Target, a nucleotide-binding universal stress protein of the UspA family from Betaproteobacteria: MHKILVAVDGSASALRALDAILARVADLKSGAELHLVNVQYPLHGEVASFIDAAQIKQYHQEEGDRALAEAVQKVAAAGVPYVAKVRVGRPEQSLLEYVKEQGCSEMVLGAQGVGSFSSMLMGSVATKILHVSPCPVLLVR

Starting binder, a 112-residue nanobody: EVQLVESGGGLVQAGGSLRLSCVASGITGGLKDVAWYRQPPGNERDWVATIFSTSLFYADSVKGRFTVSRDNAKNTLYLQMNSLEPEDTATYYCWDSDYIIWGQGTLVTVSS

Backbone model:
């Protein structure tokens, strides 16, 4: 069973990356399990001081689930086994940690992040991961 | 040990209704990312419906006829199937993504 990390940040680039890997895994004889991971930046100090730790955790979970919802629908419709996870932290660190923790054999990223309007620029998360990733990285424009 | 057990399948005439249940045991934190799939005789397993967090998704072939729901007090996932057609004949499986586990299935047969 191949465990493939797909980073999902709500961008069109991330969804195109998901479409690309779904097309590829349809032909895999050994099967694949997709790990759809959204990384939330931690709430900042002033906002965090008004709510308790349980509420902060709920907030990040709800925001992450919202970012994951379209990806989940696509993967479910494709019939591919999957998990959807929300992590809190810096994206590049969280994704690399996830790969090591879960034993992912591959990471799939959109080449651009949310809000980018330049197709010629590679996202900062993707750039950092390419320098240090312990597994193959599929970048999709 | 986590287990999913489906029930409620059976023989029903076209146009009829059935309610399937999937009871989860050994889980913590409730049913959050769960789905129904079905395998028609001699065919591959097809997606039917998903609950993801607060979102509900349905395959086009069942929209308007099937309703997925859950009762987390009972750790039970439901599928209400109305206006059944012979093409709905299949073994129905529940799936929990958090535990990466399938149920054993319950057979639904829809006759003319």
């Amino acid at each position: 069973m191949h465990k493939i990390l797909v980073a999902v940040d709500g961008s069109a680039s991330a969804l195109r990356a998901l479409d690309a890997i779904l097309a590829r895994v349809a032909d895999l004889k050994s099967g694949a399990e997709l790990h759809l991971v959204n990384v939330q930046y931690p709430l900042h100090g002033e906002v965090a001081s008004f709510i308790d730790a349980a509420q902060i955790k709920q907030y990040h979970q709800e925001e992450g689930d919202r970012a994951l919802a379209e990806a989940v629908q696509k993967v479910a419709a494709a019939g591919v086994p999957y998990v959807a996870k929300v992590r809190v932290g810096r994206p590049e660190q969280s994704l690399l940690e996830y790969v090591k923790e879960q034993g992912c054999s591959e990471m799939v990223l959109g080449a651009q992040g949310v809000g980018s309007f330049s197709s010629m620029l590679m996202g900062s998360v993707a750039t950092k991961i390419l320098h240090v990733s312990p597994c193959p990285v599929l970048l999709v424009r | 040990e986590v287990q999913l057990v489906e029930s409620g399948g059976g023989l029903v005439q076209a146009g009829g209704s059935l309610r399937l249940s999937c009871v989860a045991s050994g889980i913590t934190g409730g049913l959050k990312d769960v789905a129904w799939y079905r395998q028609p005789p001699g065919n591959e397993r097809d997606w039917v419906a998903t609950i993801f967090s607060t979102s509900l998704f349905y395959a086009d072939s069942v929209k308007g006829r099937f309703t997925v729901s859950r009762d987390n007090a009972k750790n039970t996932l439901y599928l209400q199937m109305n206006s059944l057609e012979p093409e709905d004949t299949a073994t129905y499986y529940c799936w929990d993504s958090d535990y990466i586990i399938w149920g054993q299935g319950t057979l639904v047969t829809v006759s003319s």

The site comprised a helical surface of the target (Q61, D65, L68, A69, V72, Q73, A76, A77), strand residues E33 and Y82 to K85, and loop residues G79 and P81. Numbering is sequential along each chain and follows no antibody scheme. All structures and binding outcomes reported here were computed, not measured.

Initially, the binder met the helical surface through F52, S53 and F57 of CDR2 and framework residue W47. Its D33 (CDR1) and W95, S97 and I100 (CDR3) addressed the strands and loop. Each trial introduced replacements into the parent sequence, the best binder up to that point.

## Trial 1: G29S/D33N/I100L

The model suggested that G29S/D33N/I100L enhanced recognition of the target. In CDR1, position 29 made no steady contact before or after, while D33N traded packing and a hydrogen bond with target Y82 for a glancing contact with A84. In CDR3, L100 packed against target E33 and V83, as isoleucine had. These contacts did not explain the gain, but all three replacements entered the parent sequence.

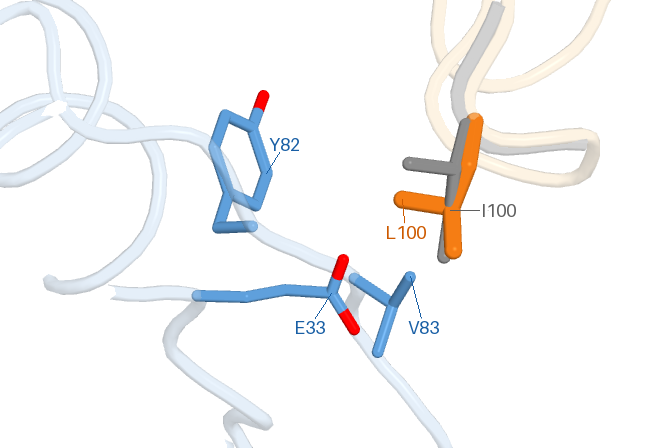
I100L beside target E33, Y82 and V83, with the old side chain in gray, the new in orange and target residues in blue. Throughout, dashed lines are the polar contacts of just the one model drawn; some don't hold up in repeat predictions, and the text doesn't count them.

## Trial 2: N33L

In the model, N33L left the binder much worse at binding, with no reliable pose. The asparagine had only grazed target A84, so lost contacts explained little. A bulkier side chain unable to form hydrogen bonds may have fitted poorly here.

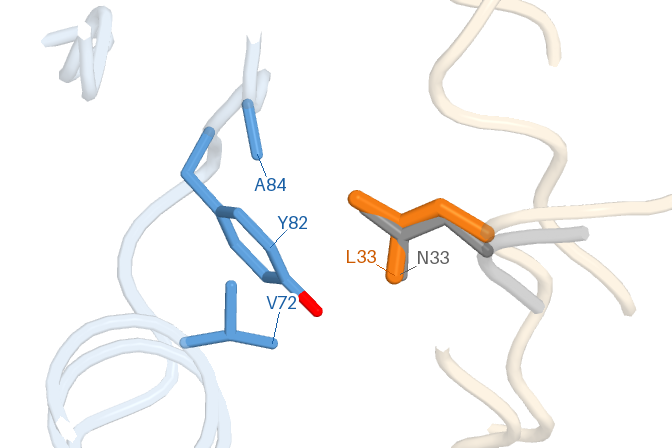
N33L with target V72, Y82 and A84.

## Trial 3: S53K

S53K was predicted to be far worse than the parent sequence, and the complex could not be modelled with confidence. The serine had packed against target D65 and hydrogen-bonded to it. Although lysine complements aspartate in charge, it was probably too long for so close a contact.

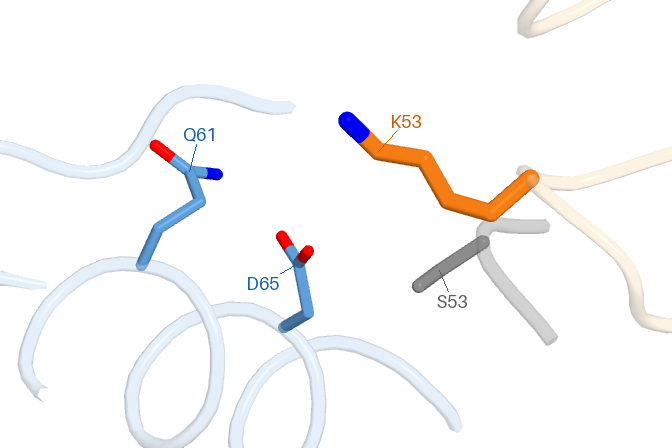
S53K with target Q61 and D65.

## Trial 4: F57Y

According to the computation, F57Y severely compromised binding. The phenylalanine had rested on target A69 and Q73, whereas tyrosine retained only Q73. The added hydroxyl perhaps shifted the ring away from the nonpolar alanine.

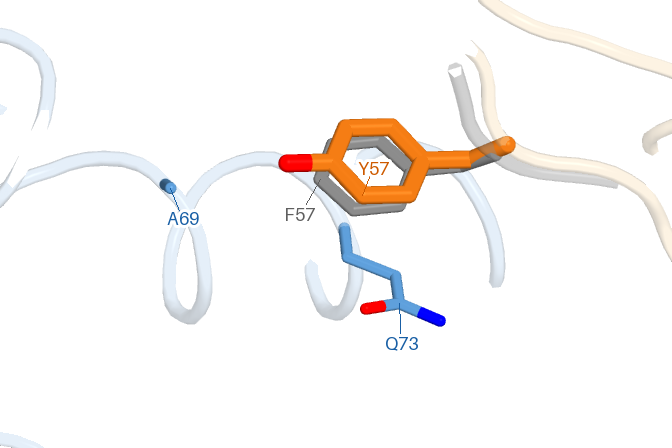
F57Y with target A69 and Q73.

## Trial 5: F52L

Next to the parent sequence, the F52L variant was expected to bind far worse, and its placement was uncertain. The phenylalanine had spanned target D65, L68, A69, V72 and A84, bridging helix and strand. Leucine, though also hydrophobic, presumably could not cover this broad, largely aliphatic patch.

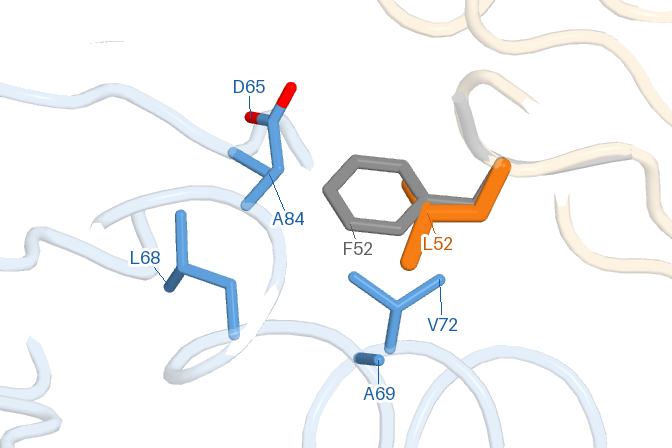
F52L, laid onto the earlier design's pose, with target D65, L68, A69, V72 and A84.

## Trial 6: K32N/T50Y/L100R

The model suggested that K32N/T50Y/L100R greatly hindered recognition, and no dependable pose emerged. The replacements removed a salt bridge from binder K32 to target D65, enlarged a CDR2 residue that had brushed target V72, A76 and Y82, and put a charge where leucine had packed. Any of these could have been responsible.

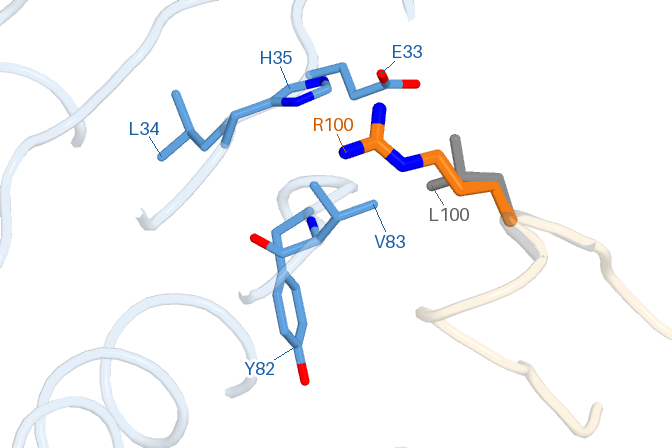
L100R, laid onto the earlier design's pose, with target E33, L34, H35, Y82 and V83.

## Trial 7: F57Y/D98N/L100S

F57Y/D98N/L100S appeared in the model to leave the binder much weaker, without a well-defined pose. D98, in CDR3, had made no steady contact, but the other two positions had both packed on the target. F57Y, already unfavorable alone, might have sufficed for the loss.

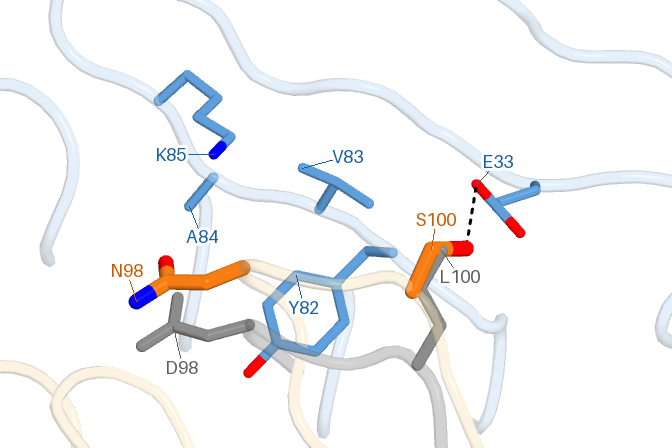
L100S and D98N with target E33, Y82, V83, A84 and K85.

## Trial 8: N33L/F52H/F57L

The prediction for N33L/F52H/F57L fell far below that for the parent sequence, and the binder could not be placed reliably. Besides repeating the unfavorable N33L, the variant exchanged both phenylalanines on the target helix for smaller residues, one of them polar. Their separate effects remained unresolved.

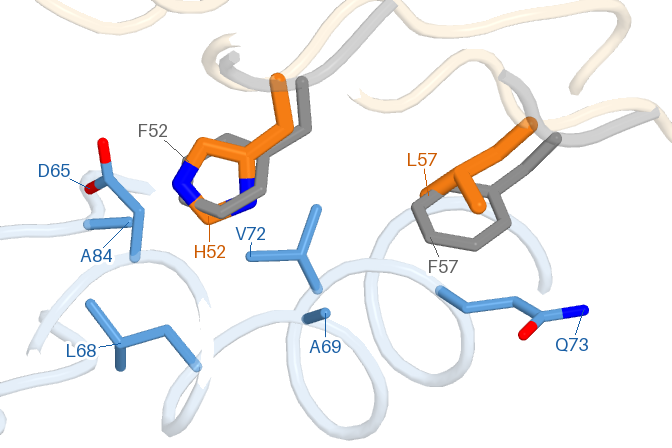
F52H and F57L with target D65, L68, A69, V72, Q73 and A84.

## Trial 9: L100S

L100S alone sharply reduced computed binding. Serine formed a hydrogen bond to target E33 but lost the leucine's packing on E33 and V83. An added polar contact apparently could not compensate for the missing nonpolar surface.

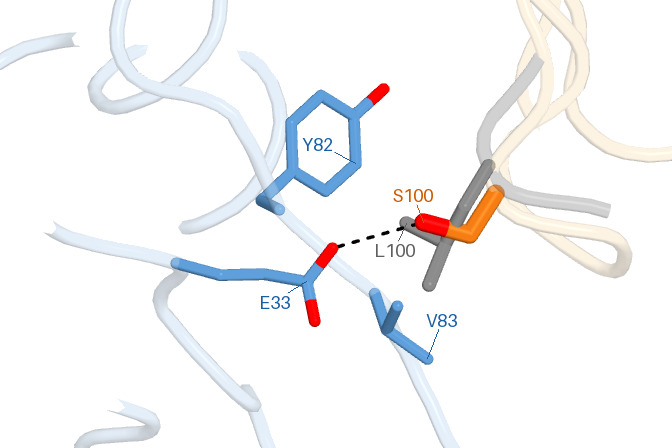
L100S with target E33, Y82 and V83.

## Trial 10: L100F

Compared with the parent sequence, the L100F variant was predicted to bind worse, though by less than the serine variant. The ring still packed on target E33, but reached P81 instead of V83. This suggested that shape mattered alongside hydrophobicity, with a branched aliphatic chain fitting the valine better.

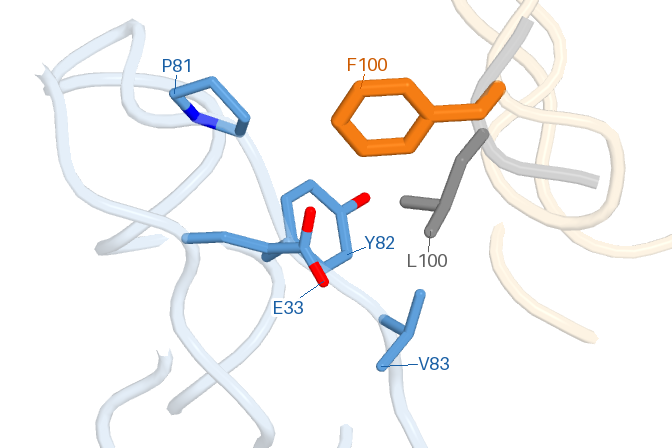
L100F with target E33, P81, Y82 and V83.

## Trial 11: K32Y/T54S/D98N

The model suggested that K32Y/T54S/D98N greatly enhanced recognition. In place of the lysine's salt bridge, binder Y32 packed on target D65 and hydrogen-bonded to both Q61 and D65. Positions 54 (CDR2) and 98 made no steady contact before or after. The tyrosine was thus the likeliest source of the gain, although this trial did not isolate it. All three replacements were carried forward.

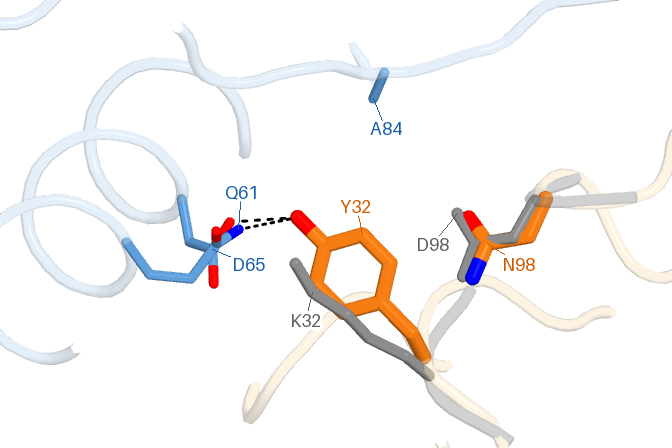
K32Y and D98N with target Q61, D65 and A84.

## Trial 12: Y32D/F57N/L100R

In the model, Y32D/F57N/L100R made the binder far poorer at binding. D32 lost the tyrosine's contacts, perhaps repelled by target D65, and N57 kept target Q73 but not A69. R100 retained its packing and formed a salt bridge with target E33, yet approached the like charge of target K3. Neither that bridge nor added packing of binder W95 on target P81 offset the losses.

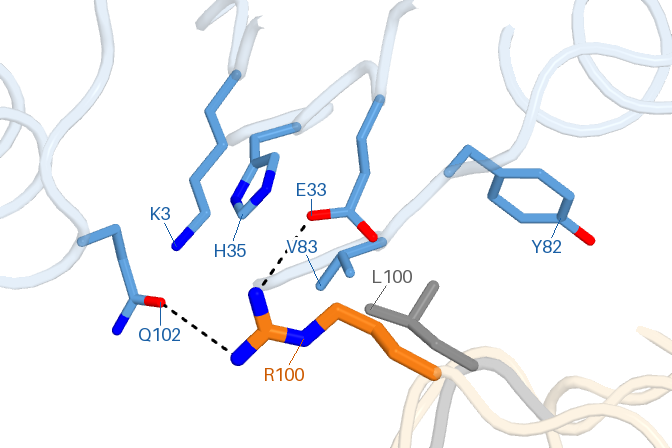
L100R with target K3, E33, H35, Y82, V83 and Q102.

## Trial 13: Y32F

Y32F was computed to be far worse than the parent sequence. Lacking only the hydroxyl, phenylalanine kept no steady contact with the target. The hydrogen bonds to target Q61 and D65 therefore seemed to hold the ring in place.

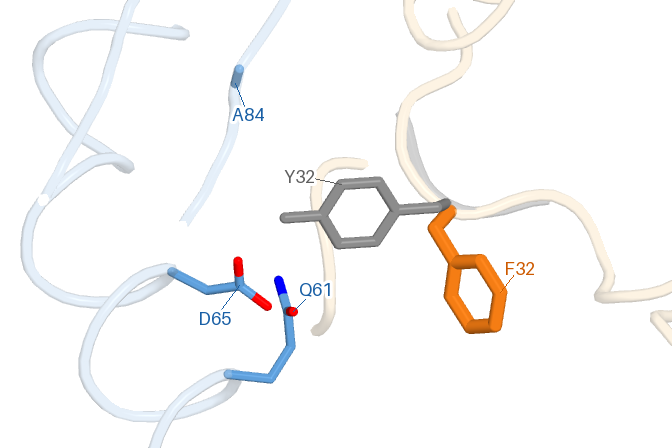
Y32F with target Q61, D65 and A84.

## Trial 14: V34A/S55L/F57Y

By the calculation, V34A/S55L/F57Y badly compromised binding and left the pose unresolved. V34, in CDR1, had made no steady contact, and S55, in CDR2, had only skimmed target A69. F57Y again altered the ring lying on that alanine, so the other two replacements could not be judged.

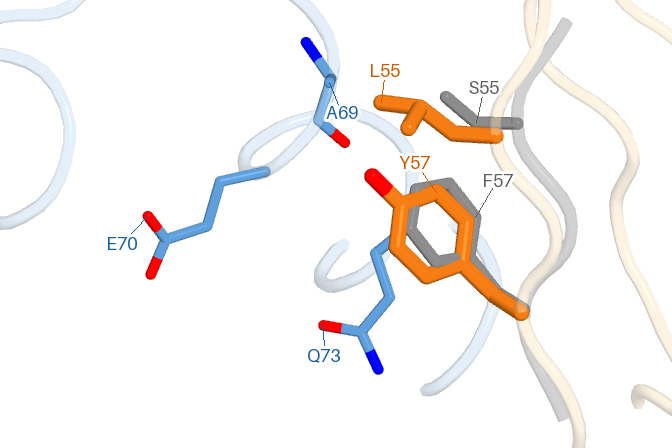
F57Y and S55L with target A69, E70 and Q73.

## Trial 15: F57Y/N98D/L100A

Relative to the parent sequence, the F57Y/N98D/L100A variant was expected to bind much worse, and no trustworthy pose was found. N98 had lacked steady contacts. The likelier causes were F57Y and an alanine too short to reproduce the leucine's packing on target E33 and V83.

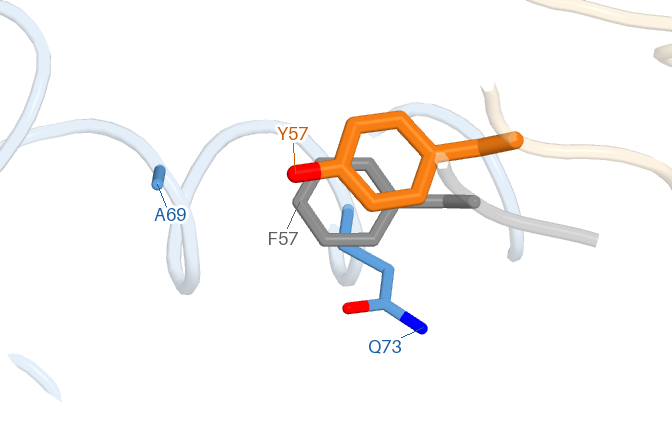
F57Y with target A69 and Q73.

## Trial 16: Y32Q/F52L/S97N

The model suggested that Y32Q/F52L/S97N strongly hindered recognition, and the binder adopted a different pose. Q32 grazed target E63, while L52 packed on target L43, I51 and Y59. N97 exchanged the serine's hydrogen bond to the backbone of target Y82 for one to that of H44, and packed on V47. Removing two aromatic anchors probably helped release the original site.

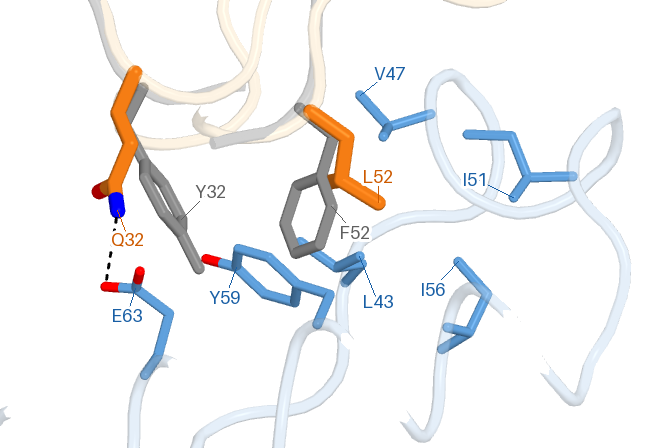
F52L and Y32Q, with the old binder laid onto the new pose, beside target L43, V47, I51, I56, Y59 and E63.

## Trial 17: Y99N

In the model, Y99N left the binder better at binding. Neither residue at this CDR3 position made steady target contact, but neighboring N98 gained packing on target V83 and a hydrogen bond to the backbone of A84. The effect was plausibly indirect, with the loop settling closer to the strand. Y99N joined the parent sequence.

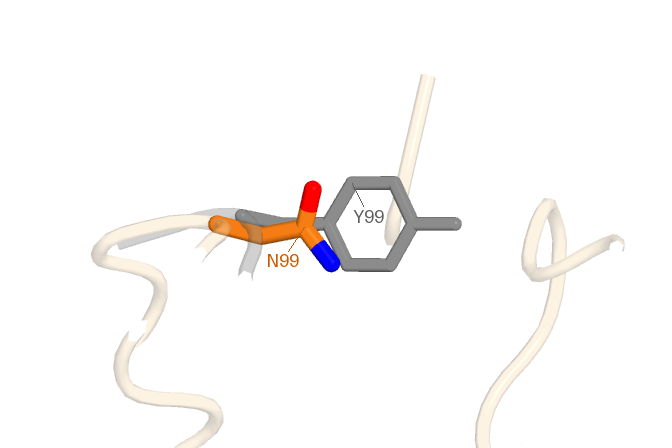
Y99N, with no target residue close enough to be drawn.

## Trial 18: L100Y

L100Y was predicted to be far worse than the parent sequence, with no convincing pose. The leucine had packed on target E33 and V83. As with phenylalanine, a ring probably fitted poorly, and the hydroxyl may have added to the mismatch.

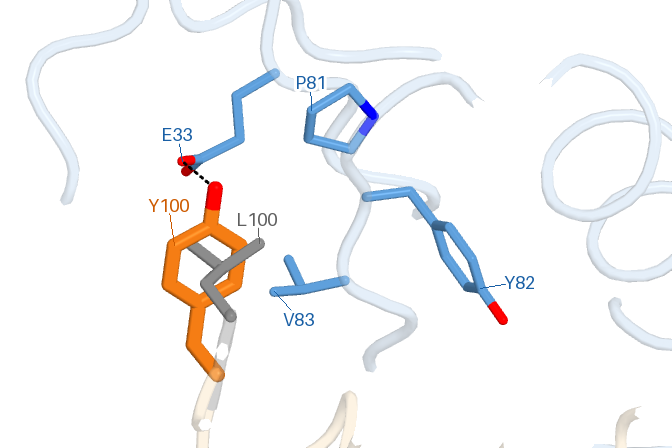
L100Y with target E33, P81, Y82 and V83.

## The resulting design

The best design overall came from trial 17 and carried G29S/K32Y/D33N/T54S/D98N/Y99N/I100L: EVQLVESGGGLVQAGGSLRLSCVASGITSGLYNVAWYRQPPGNERDWVATIFSSSLFYADSVKGRFTVSRDNAKNTLYLQMNSLEPEDTATYYCWDSNNLIWGQGTLVTVSS

It was predicted to bind far better than the starting nanobody, through a confidently modelled interface. Here binder N33 packed on and hydrogen-bonded to target Y82, while framework residues Y37 and W47 engaged the backbone of target A76 and the A76–A77 surface, respectively.

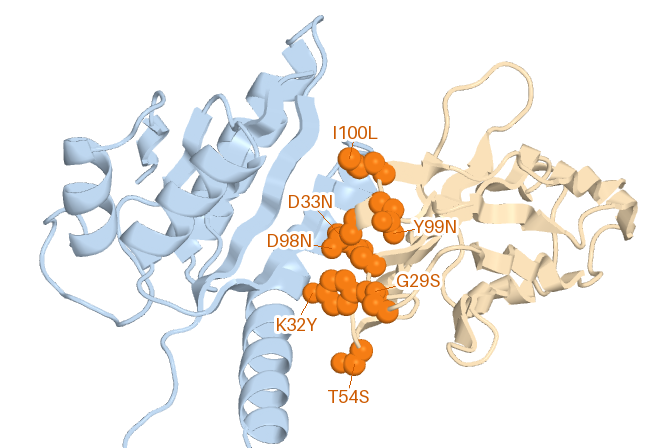
The final complex, with the target in pale blue, the binder in pale orange and side chains differing from the start as orange spheres.

Along the target helix, the predictions favored phenylalanine at binder positions 52 and 57 to cover the largely nonpolar surface, with Y32 and the small S53 hydrogen-bonding to the polar patch around target D65. Along the strands, they favored the compact, polar N33, backbone hydrogen bonds from S97 and N98, asparagine over tyrosine at 99, and leucine at 100 against target E33 and V83. They argued against leucine at 33 or 52, lysine at 53, removing the hydroxyl at 32 or adding one at 57, and small polar or aromatic side chains at 100.